Student: The target is a phage tail assembly protein from Gammaproteobacteria, possibly one domain of it: MMTTEITLDHPIEHNGEMINTLHMRRPKVKDMMRVQQLNAAKTAEQREAKMFINLCEITPEFLEEMDMADYFKLQQAYSGFLPSRSQLQEN

The starting design is a 90-residue minibinder: SLDEVERGVRKAIRKAERMLREAEEVAEAGGPDAEEARKKARPVEYNLMKLDAIAAKVREAMATGEGIEEAIEELSGSLFMVNLSLKNLA

Folding the sequences together gives this model.
Amino acid sequence: MMTTEITLDHPIEHNGEMINTLHMRRPKVKDMMRVQQLNAAKTAEQREAKMFINLCEITPEFLEEMDMADYFKLQQAYSGFLPSRSQLQEN
Amino acid sequence: SLDEVERGVRKAIRKAERMLREAEEVAEAGGPDAEEARKKARPVEYNLMKLDAIAAKVREAMATGEGIEEAIEELSGSLFMVNLSLKNLA
């Protein structure tokens, strides 16, 4: 299906190429289950990072070099796939 | 200490709820800042949802007496992310 494009305010050099965009695919239940199963003893932040690595098809090393403002763009994209707080309260 | 973390959590939640209401007002006004306000509010909402879930884990750990230190560490990290996303929204 479609991906969400994330434009980095702070591009990252990866394998000799400057990367200024990432593409996050929609999460599926299997993505969540895999992260929960493989990282049961780890923090929520570590599980989130693993989810973003998988959904954006990047490496842990790439993610570690990201500016925090760009990391928040990943959170923005990811949360857009999920019900908002107001949508949940409507039910 | 746990008391300090819990106080910080409640303070962060109150600040986050206020700032989210302000962001909603900006978004509803439909001016030039509306889309940015919506975009920056989403990480705050997301991090608050995680904080609530982690706070529940801390309460469960305290009730069972197991995993308390790990749960508090996770809560502290979640609180840090909430505060950082609030700074980003401001």

Where do they meet?

Tutor: The binder's second and third helices lie against a mostly helical site, including the target's T43 to E48 and M68 to S79. All structures and binding effects here are computed, not experimental findings. Each round makes swaps in the template, the best binder so far.

Student: Round 1 has P to N at position 43 and Y to V at position 46. P43 touches target Q76; Y46 hydrogen-bonds to target E48 and packs against it, Q75, Y78 and S79. Beneficial, detrimental or neutral?

Tutor: Predicted to be severely detrimental, with no reliable bound pose. Valine probably cannot replace the ring and hydroxyl, though either swap could be responsible.

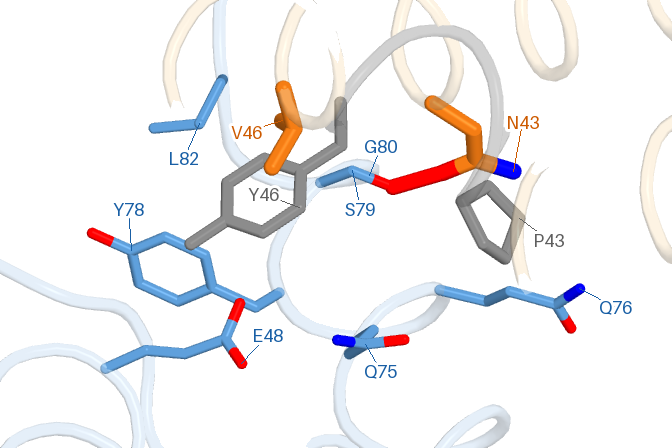
Y to V at position 46 and P to N at position 43 near target E48, Q75 and Q76, with old side chains gray, new ones orange and target residues blue. Here and below, any dashes link polar atoms that lie close in one sampled model; some don't hold up in repeat predictions, and the text doesn't count them.

Student: Round 2 has K to L at position 39, E to D at position 74 and L to I at position 86. K39 touches target Q76, E74 grips target T43, A44 and R47, and L86 has no steady partner. Your verdict?

Tutor: Favourable; predicted binding rises, and this becomes the template. L39 still touches Q76, and D74 keeps the T43 packing, A44 backbone hydrogen bond and R47 salt bridge. Binder E73 gains T43, while binder E17 and R42 lose bonds to target R85 and S79. No swap can take sole credit.

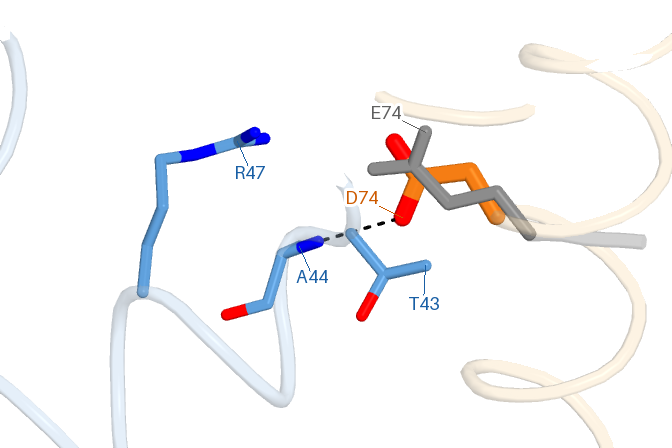
E to D at position 74, beside target T43, A44 and R47.

Student: Round 3 has L to M at positions 39 and 48, and N to H at position 88. L39 touches target Q76, L48 nothing steadily, and N88 target F72. Up, down or flat?

Tutor: Flat, as modelled, so the template stays. M39 only grazes Q76, M48 remains unpartnered, and H88 adds target A69. The small loss and gain may cancel.

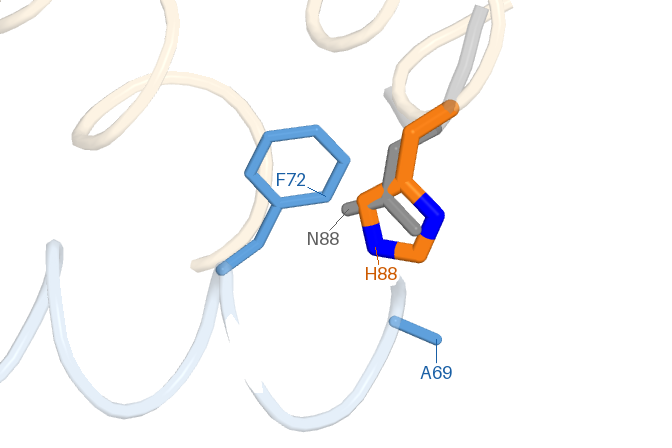
N to H at position 88, beside target A69 and F72.

Student: Round 4 has L to N at position 39 and K to Q at position 40. L39 rests on target Q76, which K40 brushes. Does this strengthen, weaken or preserve binding?

Tutor: It weakens it, by this estimate. N39 still meets Q76, while Q40 has no lasting contact. Position 39 may prefer a nonpolar side chain, though the lost lysine could matter.

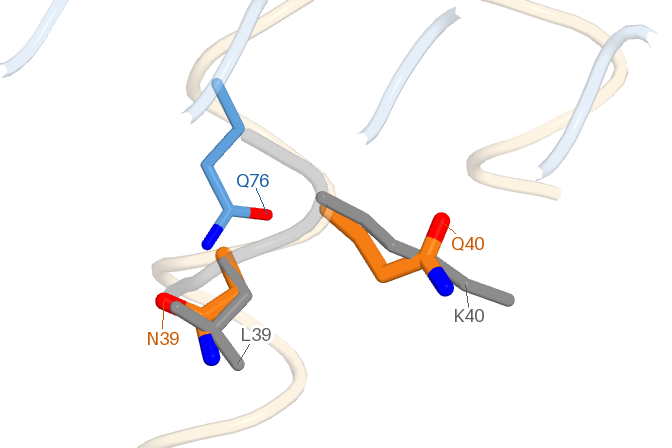
L to N at position 39 and K to Q at position 40, near target Q76.

Student: Round 5 has only Y to E at position 46, the tyrosine nestled among target E48, Q75, Y78 and S79. Does affinity improve?

Tutor: No, predicted affinity drops sharply, and no convincing complex forms. This isolates Y46. Losing its ring and hydroxyl probably hurts, and glutamate may also repel E48.

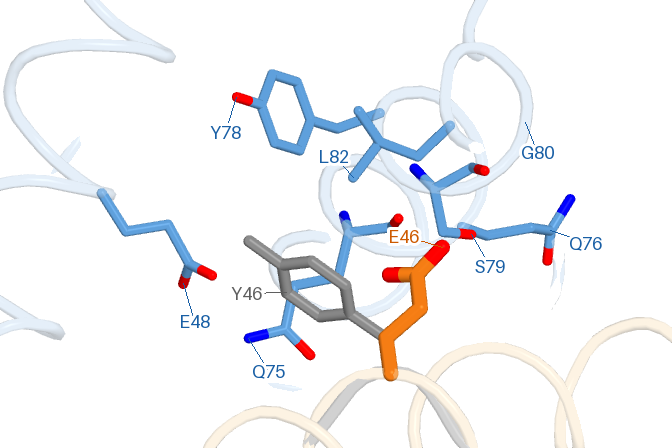
Y to E at position 46, overlaid on the earlier pose near target E48, Q75 and Y78.

Student: Round 6 has L to S at position 39, which contacts target Q76, and N to M at position 88, which contacts target F72. Which label fits?

Tutor: Detrimental, in the prediction. S39 hydrogen-bonds to Q76, and M88 covers target A69 and F72. Histidine made those same contacts in a neutral round, so I suspect the polar residue at 39.

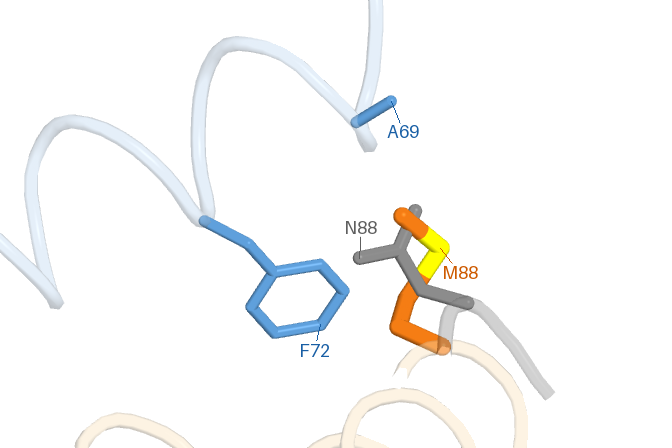
N to M at position 88, beside target A69 and F72.

Student: Round 7 has E to D at position 45, where the binder has no steady contact. What is the verdict?

Tutor: Neutral; predicted binding is flat, and the template stands. D45 packs against target R85 and forms a salt bridge, but exposed charge pairs often add little because water competes.

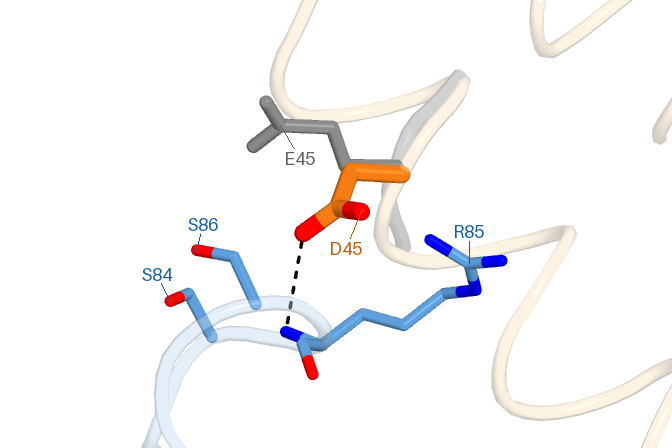
E to D at position 45, near target S84, R85 and S86.

Student: Round 8 has Y to F at position 46, D to E at position 74 and M to T at position 81. Y46 bonds to target E48, D74 pairs with target R47, and M81 packs against target E45, M68, Y71 and F72. Which way does binding go?

Tutor: Far down in the model, without a trustworthy pose. The starting design accommodates E74, so the likelier causes are the missing hydroxyl at 46 or the short threonine at 81.

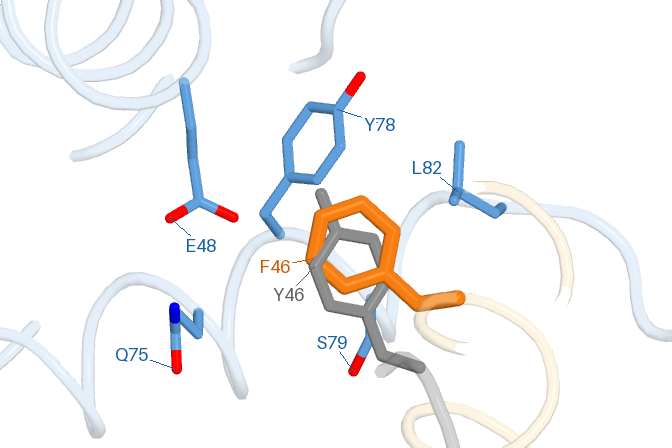
Y to F at position 46, among target E48, Q75, Y78 and S79.

Student: Round 9 has I to T at position 54, where isoleucine just grazes target A44. Your best estimate?

Tutor: Binding strengthens, by this estimate, giving a new template. T54 has no steady target partner, so the contacts don't explain the gain.

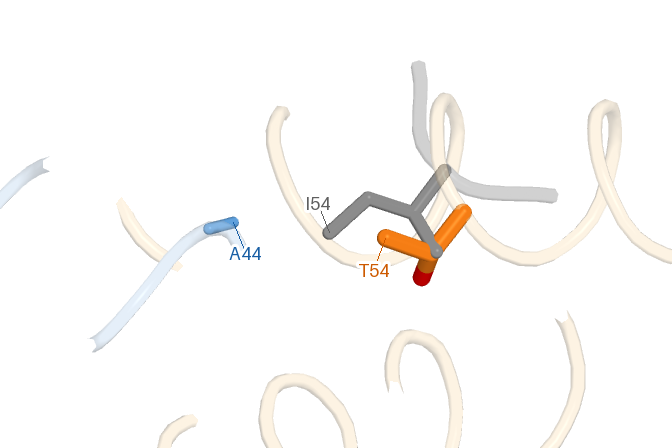
I to T at position 54, near target A44.

Student: Round 10 has R to Y at position 42. The arginine hydrogen-bonds to target S79, including its backbone. Is that a gain in affinity?

Tutor: No, predicted affinity falls. Y42 lies against target Q76 instead. A rigid, neutral ring may suit this spot less than a flexible, positive chain.

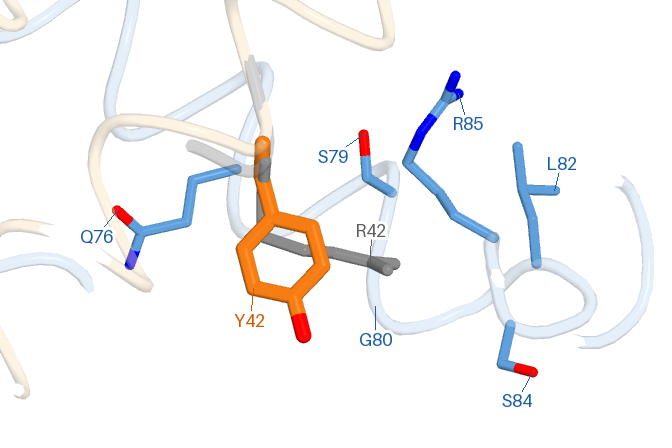
R to Y at position 42, near target Q76 and S79.

Student: Round 11 has E to D at position 17, L to Q at position 39 and N to T at position 47. E17 now lacks a partner, L39 touches target Q76, and N47 hydrogen-bonds to target Q75. How would you label it?

Tutor: Strongly detrimental, as computed, with no dependable pose. Threonine may fall short of Q75, and position 39 turns polar again, but the effects can't be separated.

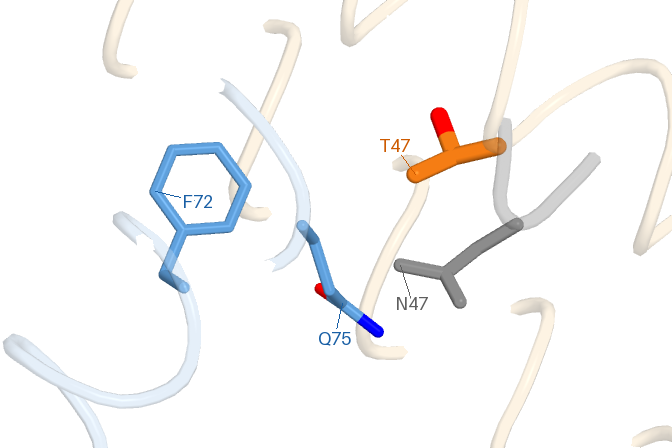
N to T at position 47, near target F72 and Q75.

Student: Round 12 has E to D at position 36 and A to S at position 55. Neither steadily touches the target. Your verdict?

Tutor: Neutral; modelled binding holds level, so neither is kept. Both remain out of contact, which probably explains it.

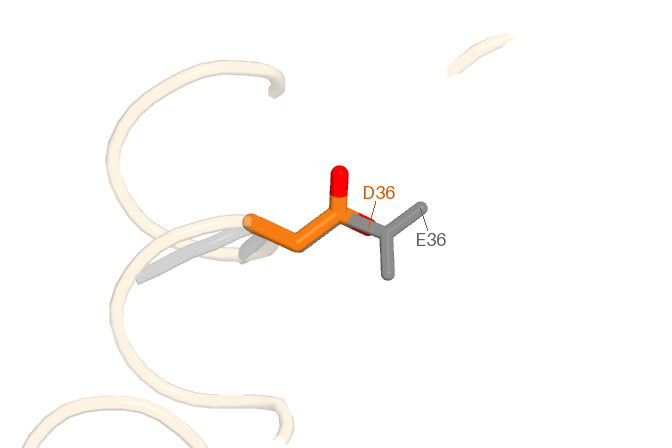
E to D at position 36, with no target residue close enough to draw.

Student: Round 13 has Y to S at position 46 and N to I at position 88. Y46 sits among target E48, Q75, Y78 and S79, and N88 against target F72. Up, down or flat?

Tutor: Steeply down, by prediction, and the pose becomes uncertain. Serine has a hydroxyl but presumably lacks tyrosine's reach and bulk. I88 may contribute too.

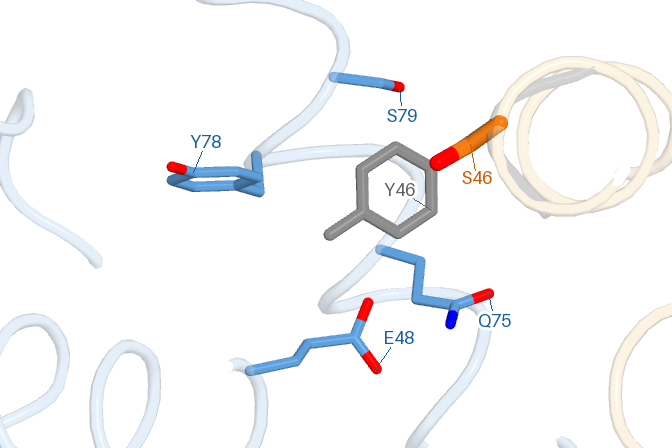
Y to S at position 46, overlaid on the earlier pose near target E48, Q75, Y78 and S79.

Student: Round 14 has R to K at position 42 and F to V at position 80. R42 bonds to target S79, and F80 has no steady contact. Stronger, weaker or preserved?

Tutor: Stronger, by this estimate, and both swaps join the template. K42 packs against target Q76, V80 stays unpartnered, and binder L84 loses target M68. The S79 bonds seem dispensable, but the contacts don't show which swap helps.

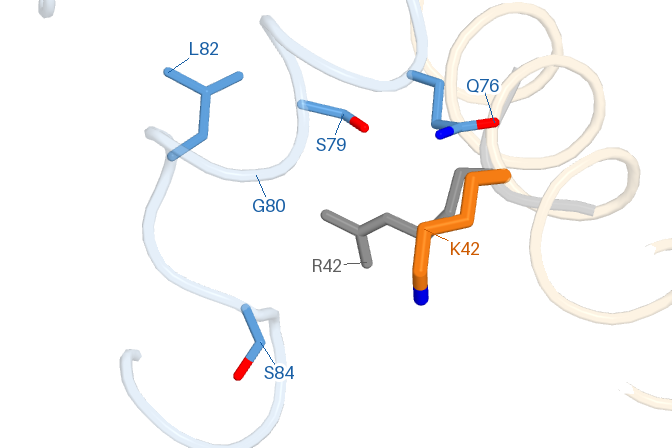
R to K at position 42, near target Q76 and S79.

Student: Round 15 has E to D at position 45, M to V at position 62 and E to D at position 70. None has a steady target partner. Any affinity gain?

Tutor: No, predicted affinity is about unchanged, and the template stays. None gains a contact, so the earlier D45 bridge to target R85 looks incidental.

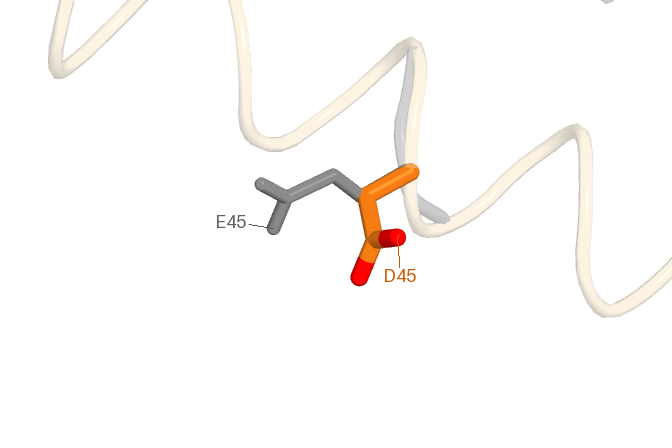
E to D at position 45, with no target residue close enough to draw.

Student: Round 16 has K to Y at position 50, M to F at position 81 and S to L at position 85. K50 forms salt bridges with target E45 and E48, M81 contacts target E45, M68, Y71 and F72, and S85 touches F72. Which label?

Tutor: Heavily detrimental, in the model, with no credible pose. Removing the positive charge or crowding F72 could each be to blame.

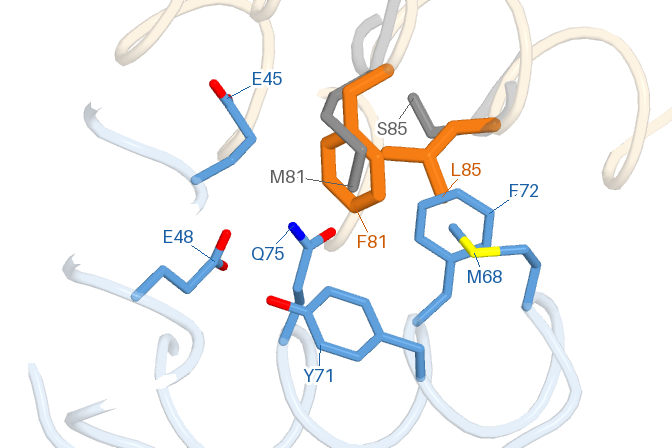
M to F at position 81 and S to L at position 85, overlaid on the earlier pose near target M68, Y71 and F72.

Student: Round 17 has K to R at position 42, K to M at position 57 and S to W at position 85. K42 touches target Q76, K57 sits near the like-charged target R47, and S85 meets target F72. The verdict?

Tutor: Unfavourable; predicted binding falls. R42 bonds to the target backbone at S79 and L82, M57 has no partner, and W85 touches F72 and bonds to target Q75. Despite other gains, binder L39, P43 and Y46 lose packing against Q76, F72 and Q75 respectively. Bulky tryptophan may shift the fit, though it isn't tested alone.

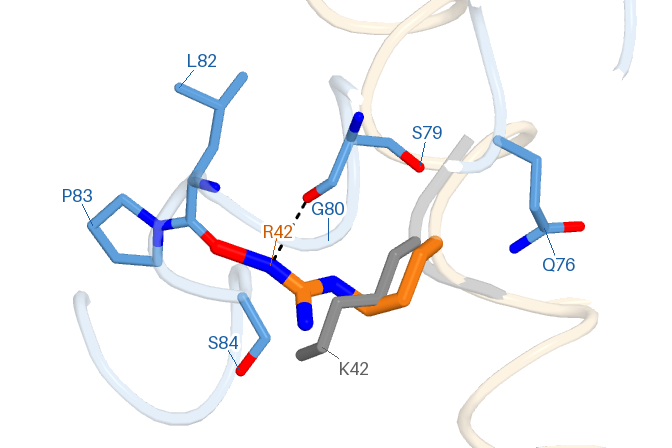
K to R at position 42 near target S79 and L82, with the old binder overlaid on the new pose.

Student: Round 18 has just M to V at position 62, which lacks steady target contact. Up, down or flat?

Tutor: Flat, as computed, so it isn't adopted. V62 makes no contact either, and the position seems tolerant.

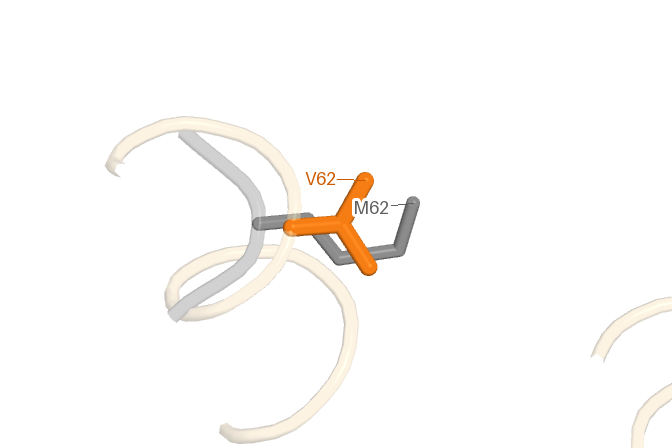
M to V at position 62, with no target residue close enough to draw.

Student: Round 19 has L to D at position 39, which rests on target Q76, and K to E at position 50, which pairs with target E45 and E48. Your estimate?

Tutor: Binding weakens greatly, by this estimate, with no reliable pose. E50 would probably repel both glutamates, and D39 removes a nonpolar contact.

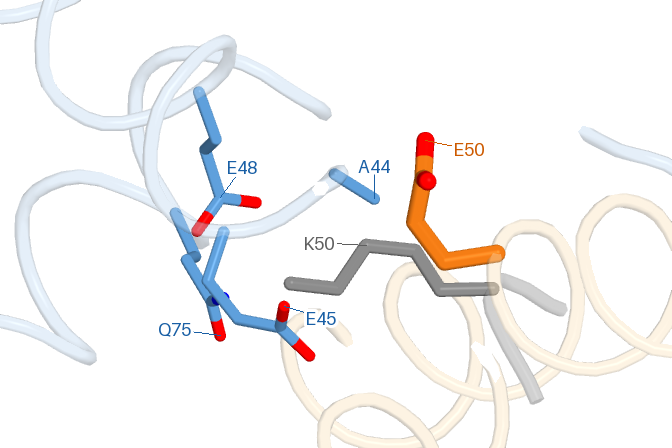
K to E at position 50, near target E45 and E48.

Student: Which design is best overall?

Tutor: The round 14 template, carrying L39, K42, T54, D74, V80 and I86. It has a confidently modelled interface and is predicted to bind far better than the start: SLDEVERGVRKAIRKAERMLREAEEVAEAGGPDAEEARLKAKPVEYNLMKLDATAAKVREAMATGEGIEEAIEDLSGSLVMVNLSIKNLA

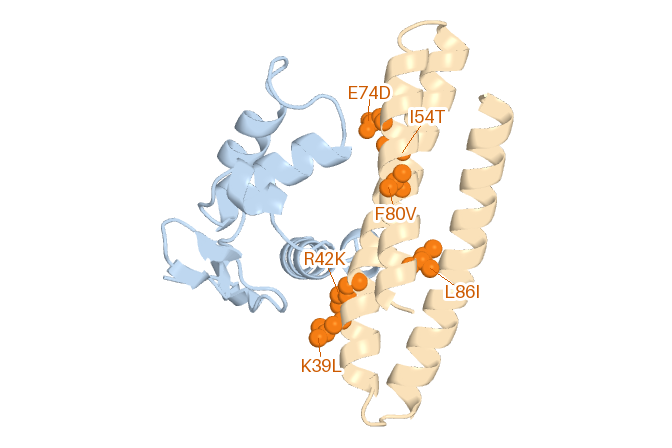
The final complex, target pale blue and binder pale orange, with side chains that differ from the start as orange spheres.

Student: So what does this target want?

Tutor: The predictions favor tyrosine at binder position 46, packing into the site and hydrogen-bonding to target E48. Though tested only in combinations, they also favor a positive K50 facing target E45 and E48, an acid at 74 facing target R47, N47 bonding to target Q75, and flexible, nonpolar M81 against target M68, Y71 and F72. Beside target Q76, they favor nonpolar L39 and flexible K42.

They argue against replacing Y46 and, more tentatively, against small polar residues at 39, rings at 42, bulk at 85 and losing the positive charge at 50. Extra contacts alone don't ensure stronger predicted binding.